# Fitting a Minibinder to an Isochorismatase Family Protein

A phenylalanine sits in a loop of our target, the only aromatic residue in a site of aliphatic, polar and charged neighbours. The target is an isochorismatase family protein from an unclassified Lentimicrobium, possibly a single domain of it.

Target sequence: MRGVLILFLLIGIESTHFCFSQKSTFIVDKFLIVMGFQEYNTNGKLSESASQNTMDAANRIIEILDPDHVVYIKRIHKILNLSFSFPLVYTSHDTIAMQFDKRLVLVNENIISREKSNAFSSEELLNFLVQNNAKEIMVIGLLAEEFISQSILEGQEIGFDMYMIPEAIQGQTPKKKDKAIKKLTKLGIKTFAFHSLNDK

Starting binder, a helical protein of 80 residues: MASPAVKKIKERAMKLKEEVKNNPNGTIDMKMPRLKKLLRGLRKEERKTKSEEDKEQLKEISDIAFDITMILLRRKQELK

The predicted pose of the binder on its target:
């Protein structure tokens, strides 16, 4: 049993490392922004099956990309006067609600904390994308009708070539997701099917 | 035979890129609104266009617009 576990971990590590090496053979030169897989969405707003299905799709996509091309957005709330302990910075990043869902695969430490709903208002994100000469941006995560849509449209507005992968995007309801995806498509946002990323 | 609208957008894109390159001290805040206006026009034509000839021209214009985007964002990063 221990030998099999070590082999799975080594295969998993080697698959992640092999995915690093194999990215050059897939000829996919896109960046991935992962947004909203935090407890307040996955454990508060979504059904368990919706959370699990969306997380499974997201993790499969993350695991086949160059880890250096994956960026995670962690939304935080600035909480005013929640505590009067010694005058320190008060933020919501330490709450359980703001933690990443434990099921989310983290392939790197490219994590950008944000107080605002639009990811592209982050100078840290923009600097990362500029430094990597990233033109084509895929977006996955939660929620389709809120943070996802706002960020995709702002990225398009400043000149990035924006894609979404609907299999790894979820809204508060299926109807809200479908409406958001349809609106984004009408505005020229491209869709990228998960199978297209796997094709050789 | 690109349509007049597509030819005009291409001319504006090339002019803006030249201005941005030749005026490195120009404020990013003044050039970004012009870039956003250009991109809105580009997206509008992309939604309307059925001609393969115009689609190729619009792709070229999109590349020019992205070059401008990167120039402006890179300058903002360097200037802090």
């Amino acid at each position: 049993m221990r030998g099999v576990l070590i082999l799975f971990l080594l295969i998993g590590i080697e698959s992640t490392h092999f995915c690093f090496s194999q990215k050059s053979t897939f000829i996919v030169d896109k960046f991935l922004i992962v947004m909203g897989f935090q407890e307040y969405n996955t454990n508060g707003k979504l059904s368990e099956s919706a959370s699990q299905n969306t997380m499974d799709a997201a993790n499969r996509i993350i695991e086949i990309l160059d880890p250096d091309h994956v960026v995670y957005i962690k939304r935080i709330h600035k909480i005013l006067n929640l505590s009067f302990s010694f005058p320190l910075v008060y933020t919501s990043h330490d709450t359980i609600a703001m933690q990443f869902d434990k099921r989310l695969v983290l392939v790197n430490e490219n994590i950008i904390s944000r107080e605002k709903s639009n990811a592209f208002s982050s100078e840290e994100l923009l600097n990362f994308l500029v430094q990597n000469n990233a033109k084509e941006i895929m977006v996955i995560g939660l929620l389709a009708e809120e943070f996802i849509s706002q960020s995709i449209l702002e990225g398009q507005e400043i000149g990035f070539d924006m894609y979404m992968i609907p299999e790894a995007i979820q809204g508060q309801t299926p109807k809200k997701k479908d409406k958001a995806i349809k609106k984004l498509t009408k505005l020229g946002i491209k869709t990228f099917a998960f199978h297209s990323l796997n094709d050789k | 035979m690109a349509s007049p609208a597509v030819k005009k957008i291409k001319e504006r894109a090339m002019k803006l890129k030249e201005e941005v390159k030749n005026n490195p001290n120009g404020t990013i805040d003044m050039k970004m609104p012009r870039l956003k206006k250009l991109l809105r026009g580009l997206r509008k034509e992309e939604r309307k266009t059925k001609s393969e000839e115009d689609k190729e021209q619009l792709k070229e214009i999109s590349d020019i617009a992205f070059d401008i985007t990167m120039i402006l964002l890179r300058r903002k990063q360097e200037l802090k």

Every structure and outcome here is computed, not measured at the bench. Each trial alters the parent, meaning the best design so far, and substitutions carry forward only when the variant improves on it.

## Trial 1

Do Met14 to Glu and Leu39 to Ser strengthen predicted binding? Yes, and this variant becomes the parent. On helix 2, Leu39 rests against the target's Gly159, whereas serine lies against Glu157. The binder's Glu46 gains a salt bridge to target Lys190, and its Arg47 hydrogen-bonds to the backbone of target Lys186. Perhaps the smaller residue lets the helix settle, though position 14, outside the interface on helix 1, may contribute.

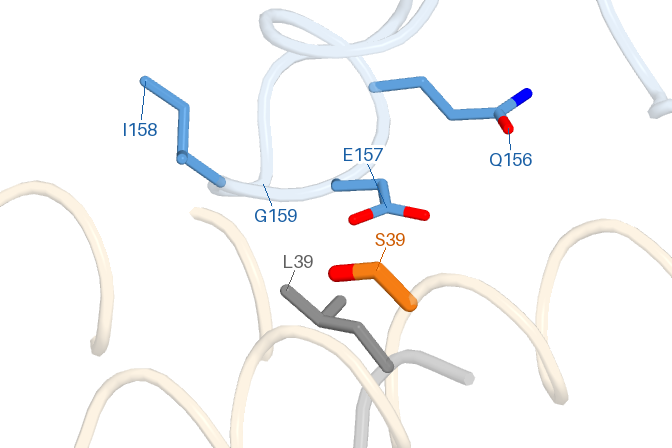
Leu39 to Ser beside target Glu157 and Gly159, with the old side chain gray, the new orange and target residues blue. In every panel, a dashed line is a polar contact in that particular model; the text goes by what most predictions agree on, which may be fewer bonds.

## Trial 2

Suppose a colleague expects poorer binding from Arg43 to His with Phe66 to Val. Does the prediction agree or disagree? It agrees emphatically, finding no reliable placement for the binder. In the parent, Arg43 pairs with the target's Asp161, while Phe66, on helix 3, covers target Asn133 through Lys135 and Phe160. Either loss could be responsible.

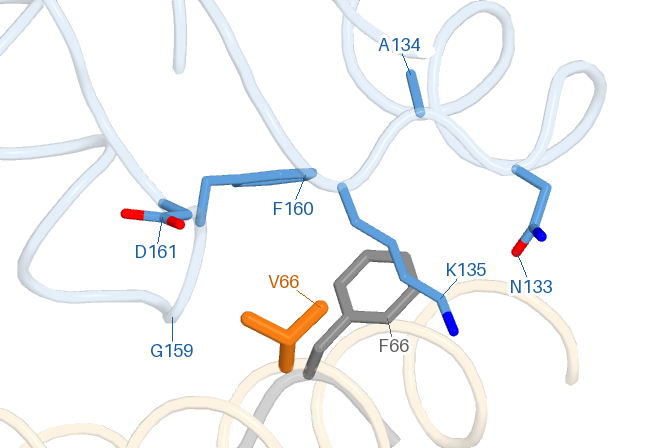
Phe66 to Val near target Asn133, Ala134, Lys135 and Phe160.

## Trial 3

Can you say whether Leu73 to Ala with Lys80 to Phe improves or spoils modelled binding? The pair spoils it badly. Leu73, on helix 3, touches the target's Leu126, Val130 and Phe160, but alanine reaches only Val130. At the binder's tail, phenylalanine gives up the salt bridge to target Glu123. Both hydrophobic cover and charge pairing plausibly count.

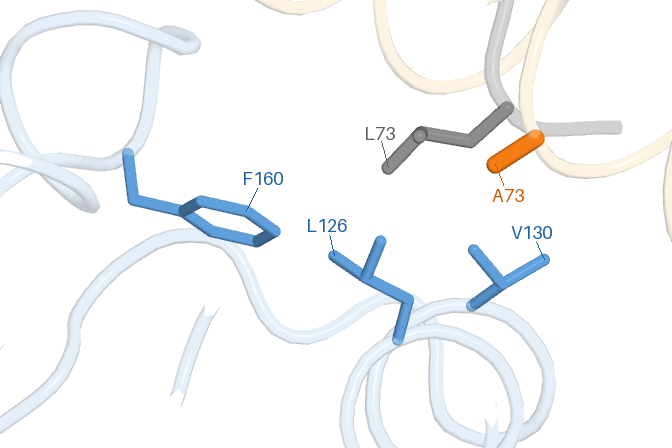
Leu73 to Ala facing target Leu126, Val130 and Phe160.

## Trial 4

Would Arg47 to Ile and Asp63 to Tyr disrupt predicted binding? Yes, it weakens. Isoleucine touches the target's Leu187 and Gly188, but its side chain cannot donate arginine's hydrogen bond to the Lys186 backbone. Tyrosine merely leans on target Lys135, where aspartate forms a salt bridge. Packing seems a poor trade for these polar links.

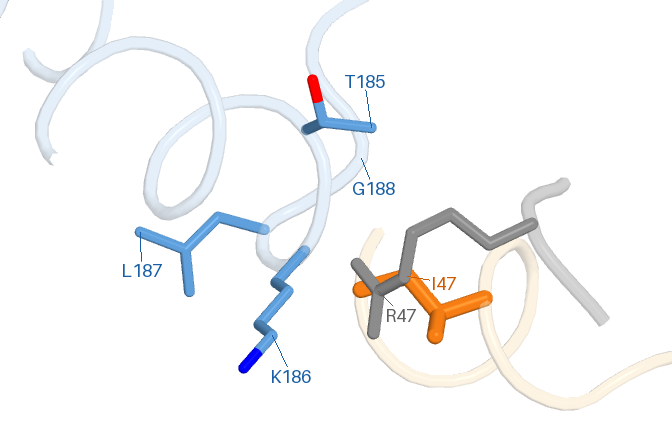
Arg47 to Ile alongside target Thr185 through Gly188.

## Trial 5

Tighter or looser in the prediction after Arg40 to Ser and Leu73 to Ala? Far looser, with no dependable bound arrangement. Serine lacks the charge that pairs Arg40 with the target's Glu157. Alanine at 73 again accompanies a large loss, though again it does not come alone.

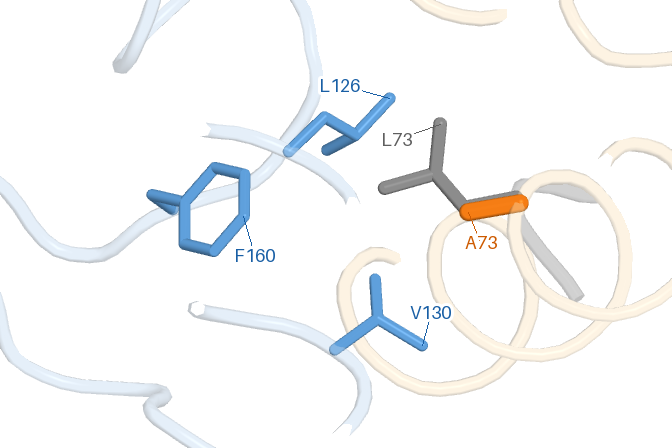
Leu73 to Ala with target Leu126, Val130 and Phe160.

## Trial 6

Imagine the parent with only Met70 to Thr and Lys80 to Arg. How would its computed affinity compare? It is roughly unchanged, so the parent stays. Threonine still meets the target's Val130, and arginine preserves the salt bridge to target Glu123. Each appears to do its predecessor's job.

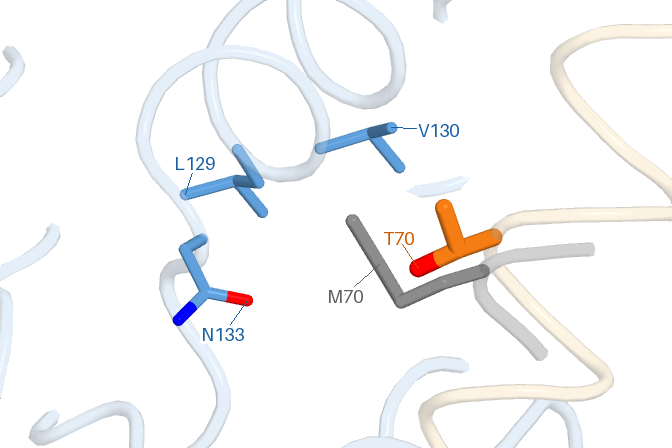
Met70 to Thr near target Leu129, Val130 and Asn133.

## Trial 7

Do Glu46 to Asp and Ser62 to Tyr strengthen modelled binding? No, it becomes much weaker. Aspartate keeps the charge but loses the salt bridge to target Lys190, probably because it is one carbon shorter. Ser62 only grazes the target's Lys135 and Asp161, and tyrosine finds no lasting partner.

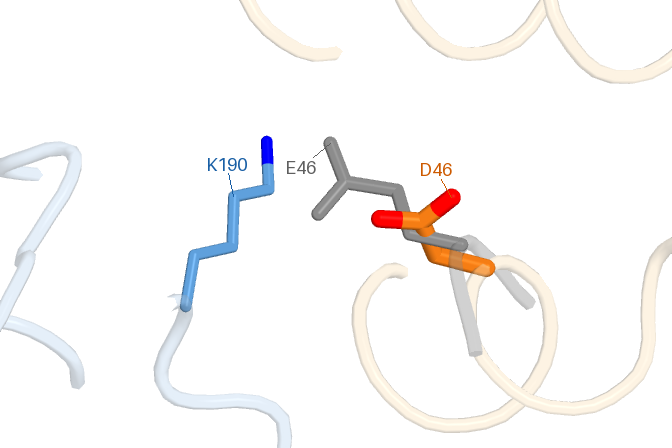
Glu46 to Asp and target Lys190.

## Trial 8

Would you side with a colleague who expects poorer binding from Lys36 to Tyr and Leu73 to Asp? The prediction does, by a wide margin, and yields no trustworthy complex. Tyrosine cannot replace Lys36's salt bridge with target Glu154. Aspartate would bring a charge into leucine's hydrophobic patch, where shedding water is likely costly.

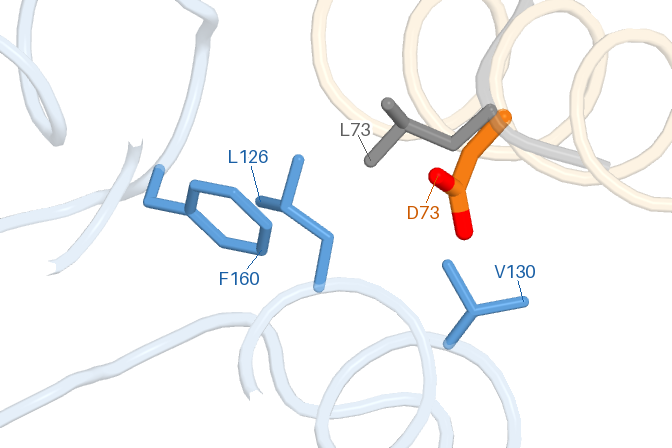
Leu73 to Asp, with the variant laid onto the parent's pose, by target Leu126, Val130 and Phe160.

## Trial 9

What do you think: do Phe66 to His and Gln77 to Leu improve or spoil predicted binding? They improve it greatly, giving us a new parent. Histidine leaves the target's Phe160 but stays against Asn133 through Lys135, adding a hydrogen bond to the Ala134 backbone. Leucine gives up glutamine's hydrogen bond to target Asn127, yet keeps touching Asn127 and Val130 and extends to Glu123 and Leu126. A polar ring may suit the loop's backbone, and leucine the helix's nonpolar surface, but we cannot divide the credit.

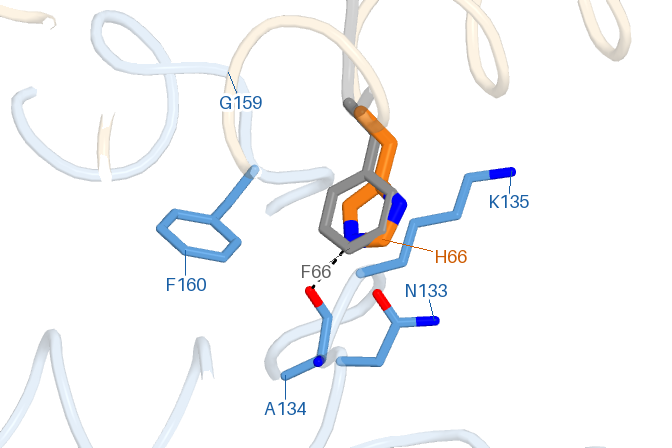
Phe66 to His beside target Asn133, Ala134, Lys135 and Phe160.

## Trial 10

Would Lys17 to Phe and Arg47 to Met disrupt computed binding? Yes, severely. In this parent, Arg47 hydrogen-bonds to the backbone of target Thr185, whereas methionine simply touches target Gly188. That lost bond is a plausible cause, although position 17, away from the target on helix 1, could affect the fold.

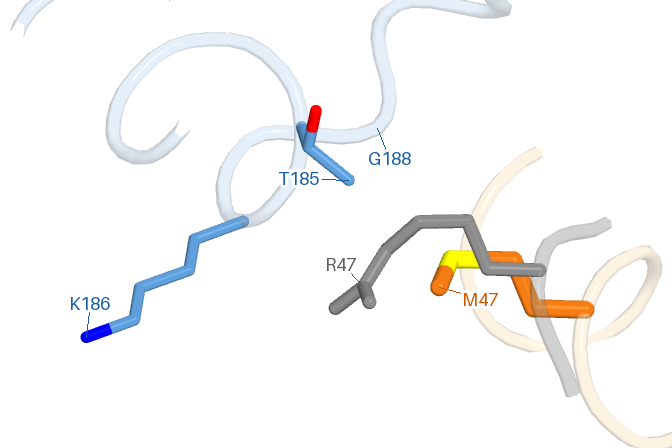
Arg47 to Met near target Thr185, Lys186 and Gly188.

## Trial 11

Is modelled binding tighter or looser after Arg47 to Met and Asp63 to Glu? Much looser. Methionine touches the target's Lys186 and Gly188, again without the bond to Thr185. Glutamate, despite matching aspartate's charge, loses the salt bridge to target Lys135, suggesting that geometry matters too.

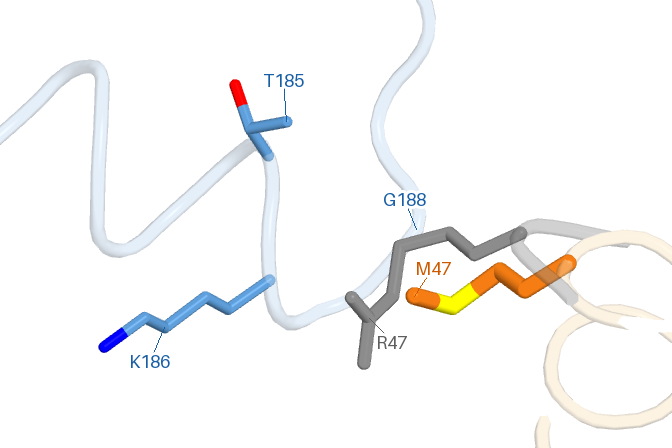
Arg47 to Met with target Thr185, Lys186 and Gly188.

## Trial 12

Picture the parent with Ser39 to Lys and Lys80 to His. Where would its predicted affinity fall? Far below the parent's. Ser39 bonds to the backbone of target Gln156; lysine instead bonds to that of Gly159 and pairs with Asp161. The binder's Arg43 loses that same aspartate, so the two may compete. His80 keeps a hydrogen bond to target Glu123, but no salt bridge.

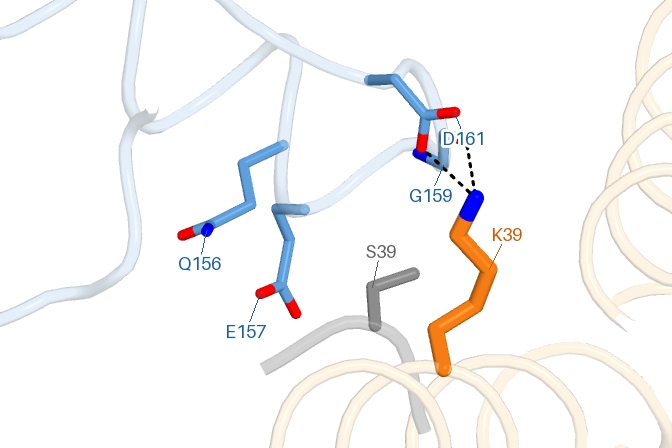
Ser39 to Lys among target Gln156, Glu157, Gly159 and Asp161.

## Trial 13

Do Thr69 to Arg and Leu73 to Phe strengthen computed binding? No, it drops sharply, and the binder's position becomes uncertain. In the parent, Thr69 hydrogen-bonds to the backbone of target Ile158, and both residues adjoin target Phe160. Larger side chains may not fit there.

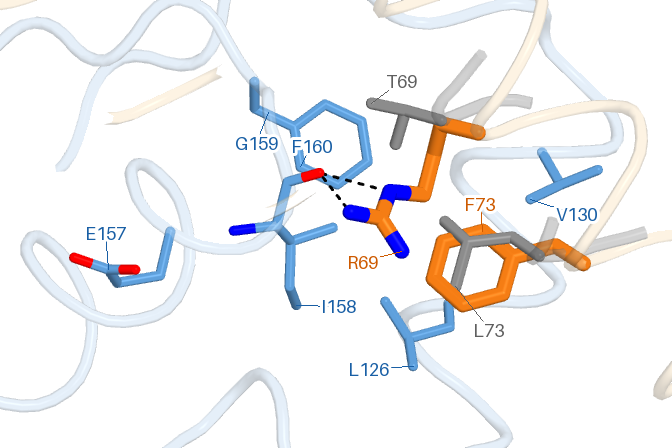
Thr69 to Arg and Leu73 to Phe by target Leu126, Val130, Ile158 and Phe160.

## Trial 14

A colleague expects Glu46 to Thr with Arg47 to Asp to bind more poorly. What is your opinion? Predicted binding is indeed far poorer. Threonine forfeits the salt bridge to target Lys190. Aspartate only brushes target Lys186 and Leu187, and has no side-chain hydrogen to donate to the Thr185 backbone.

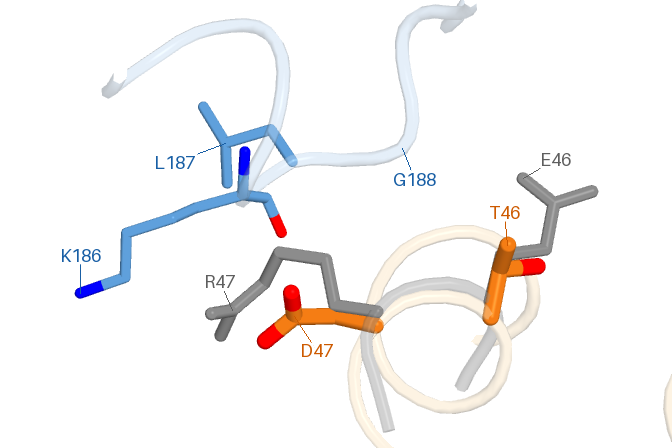
Arg47 to Asp and Glu46 to Thr, with the parent laid onto the new pose, near target Lys186 through Gly188.

## Trial 15

Would you expect Asp29 to Glu and Arg75 to Asn to improve or spoil binding? They are predicted to spoil it badly. Neither position, on helices 2 and 3 respectively, holds the target before or after. Elsewhere, the target's Glu157 switches partners from binder Lys36 to Arg43, but the contacts do not explain why.

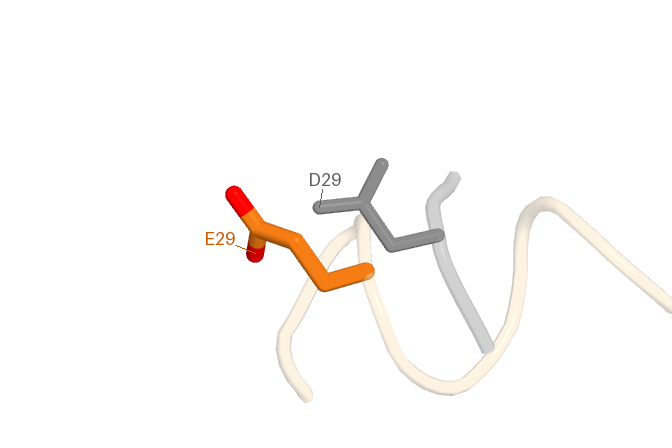
Asp29 to Glu, with no target residue close enough to draw.

## Trial 16

Would Arg43 to Gln and Leu73 to Trp disrupt modelled binding? Yes, greatly. Glutamine still touches the target's Gln156 and Gly188 but loses the salt bridge to Asp161. Tryptophan retains target Leu126 and Val130 while losing Phe160, so extra bulk apparently buys no better fit.

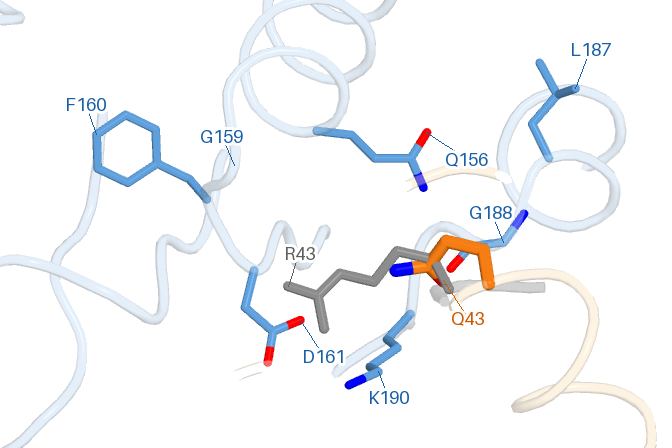
Arg43 to Gln near target Gln156, Asp161, Gly188 and Lys190.

## Trial 17

Tighter or looser predicted binding after Arg47 to Leu and Leu77 to Met? Far looser. Like the other nonpolar residues tried at 47, leucine touches target Gly188 without a backbone hydrogen bond. Met77 keeps the target's Asn127 and Val130 but loses Glu123 and Leu126, perhaps for want of leucine's branched shape.

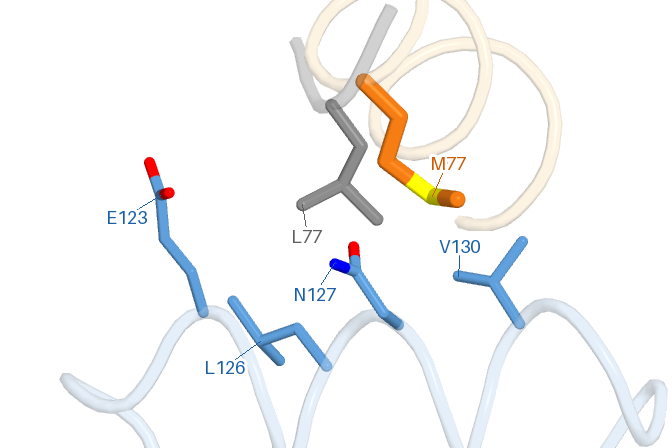
Leu77 to Met against target Glu123, Leu126, Asn127 and Val130.

## Trial 18

Imagine a variant differing only by Thr69 to Ser and Lys80 to Tyr. How would its expected affinity compare? It is much lower. Serine preserves the hydrogen bond to target Ile158 but loses contact with Gly159 and Phe160, presumably through the missing methyl group. Tyrosine abandons lysine's salt bridge to target Glu123.

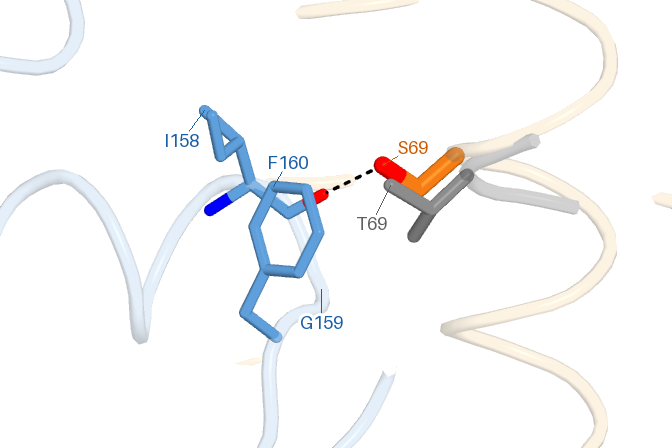
Thr69 to Ser beside target Ile158, Gly159 and Phe160.

## What the target wants

The best design comes from trial 9 and carries Met14 to Glu, Leu39 to Ser, Phe66 to His and Gln77 to Leu. It is predicted to bind far better than the start, with a confidently modelled interface.

Final sequence: MASPAVKKIKERAEKLKEEVKNNPNGTIDMKMPRLKKLSRGLRKEERKTKSEEDKEQLKEISDIAHDITMILLRRKLELK

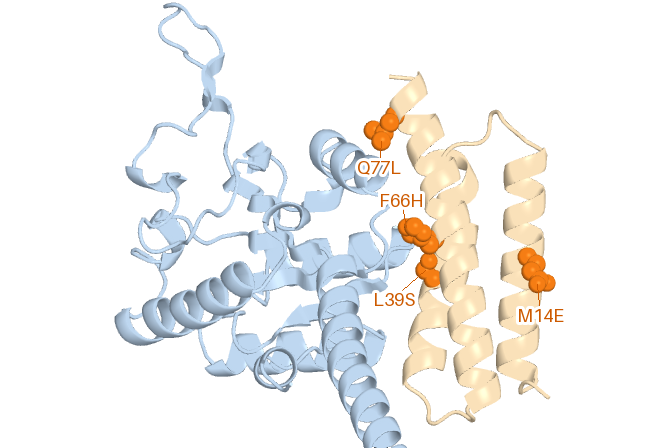
The final complex, with the target pale blue, the binder pale orange and side chains that differ from the start as orange spheres.

Because the substitutions come in pairs, preferences at single positions remain inferences. On binder helix 3, the predictions favor leucines at 73 and 77 over the target's Leu126 and Val130, threonine at 69 beside target Phe160, and histidine at 66 bonding to the loop backbone. On helix 2, they favor a small polar residue at 39 and arginine at 47 to reach the target's backbone.

Around this core, they favor complementary charges of suitable length: binder Lys36, Arg43, Glu46 and Asp63 opposite target Glu157, Asp161, Lys190 and Lys135 respectively, and lysine or arginine at 80 opposite target Glu123. They argue against shrinking, enlarging or charging position 73, and against exchanging these salt bridges or Arg47's hydrogen bond for packing alone.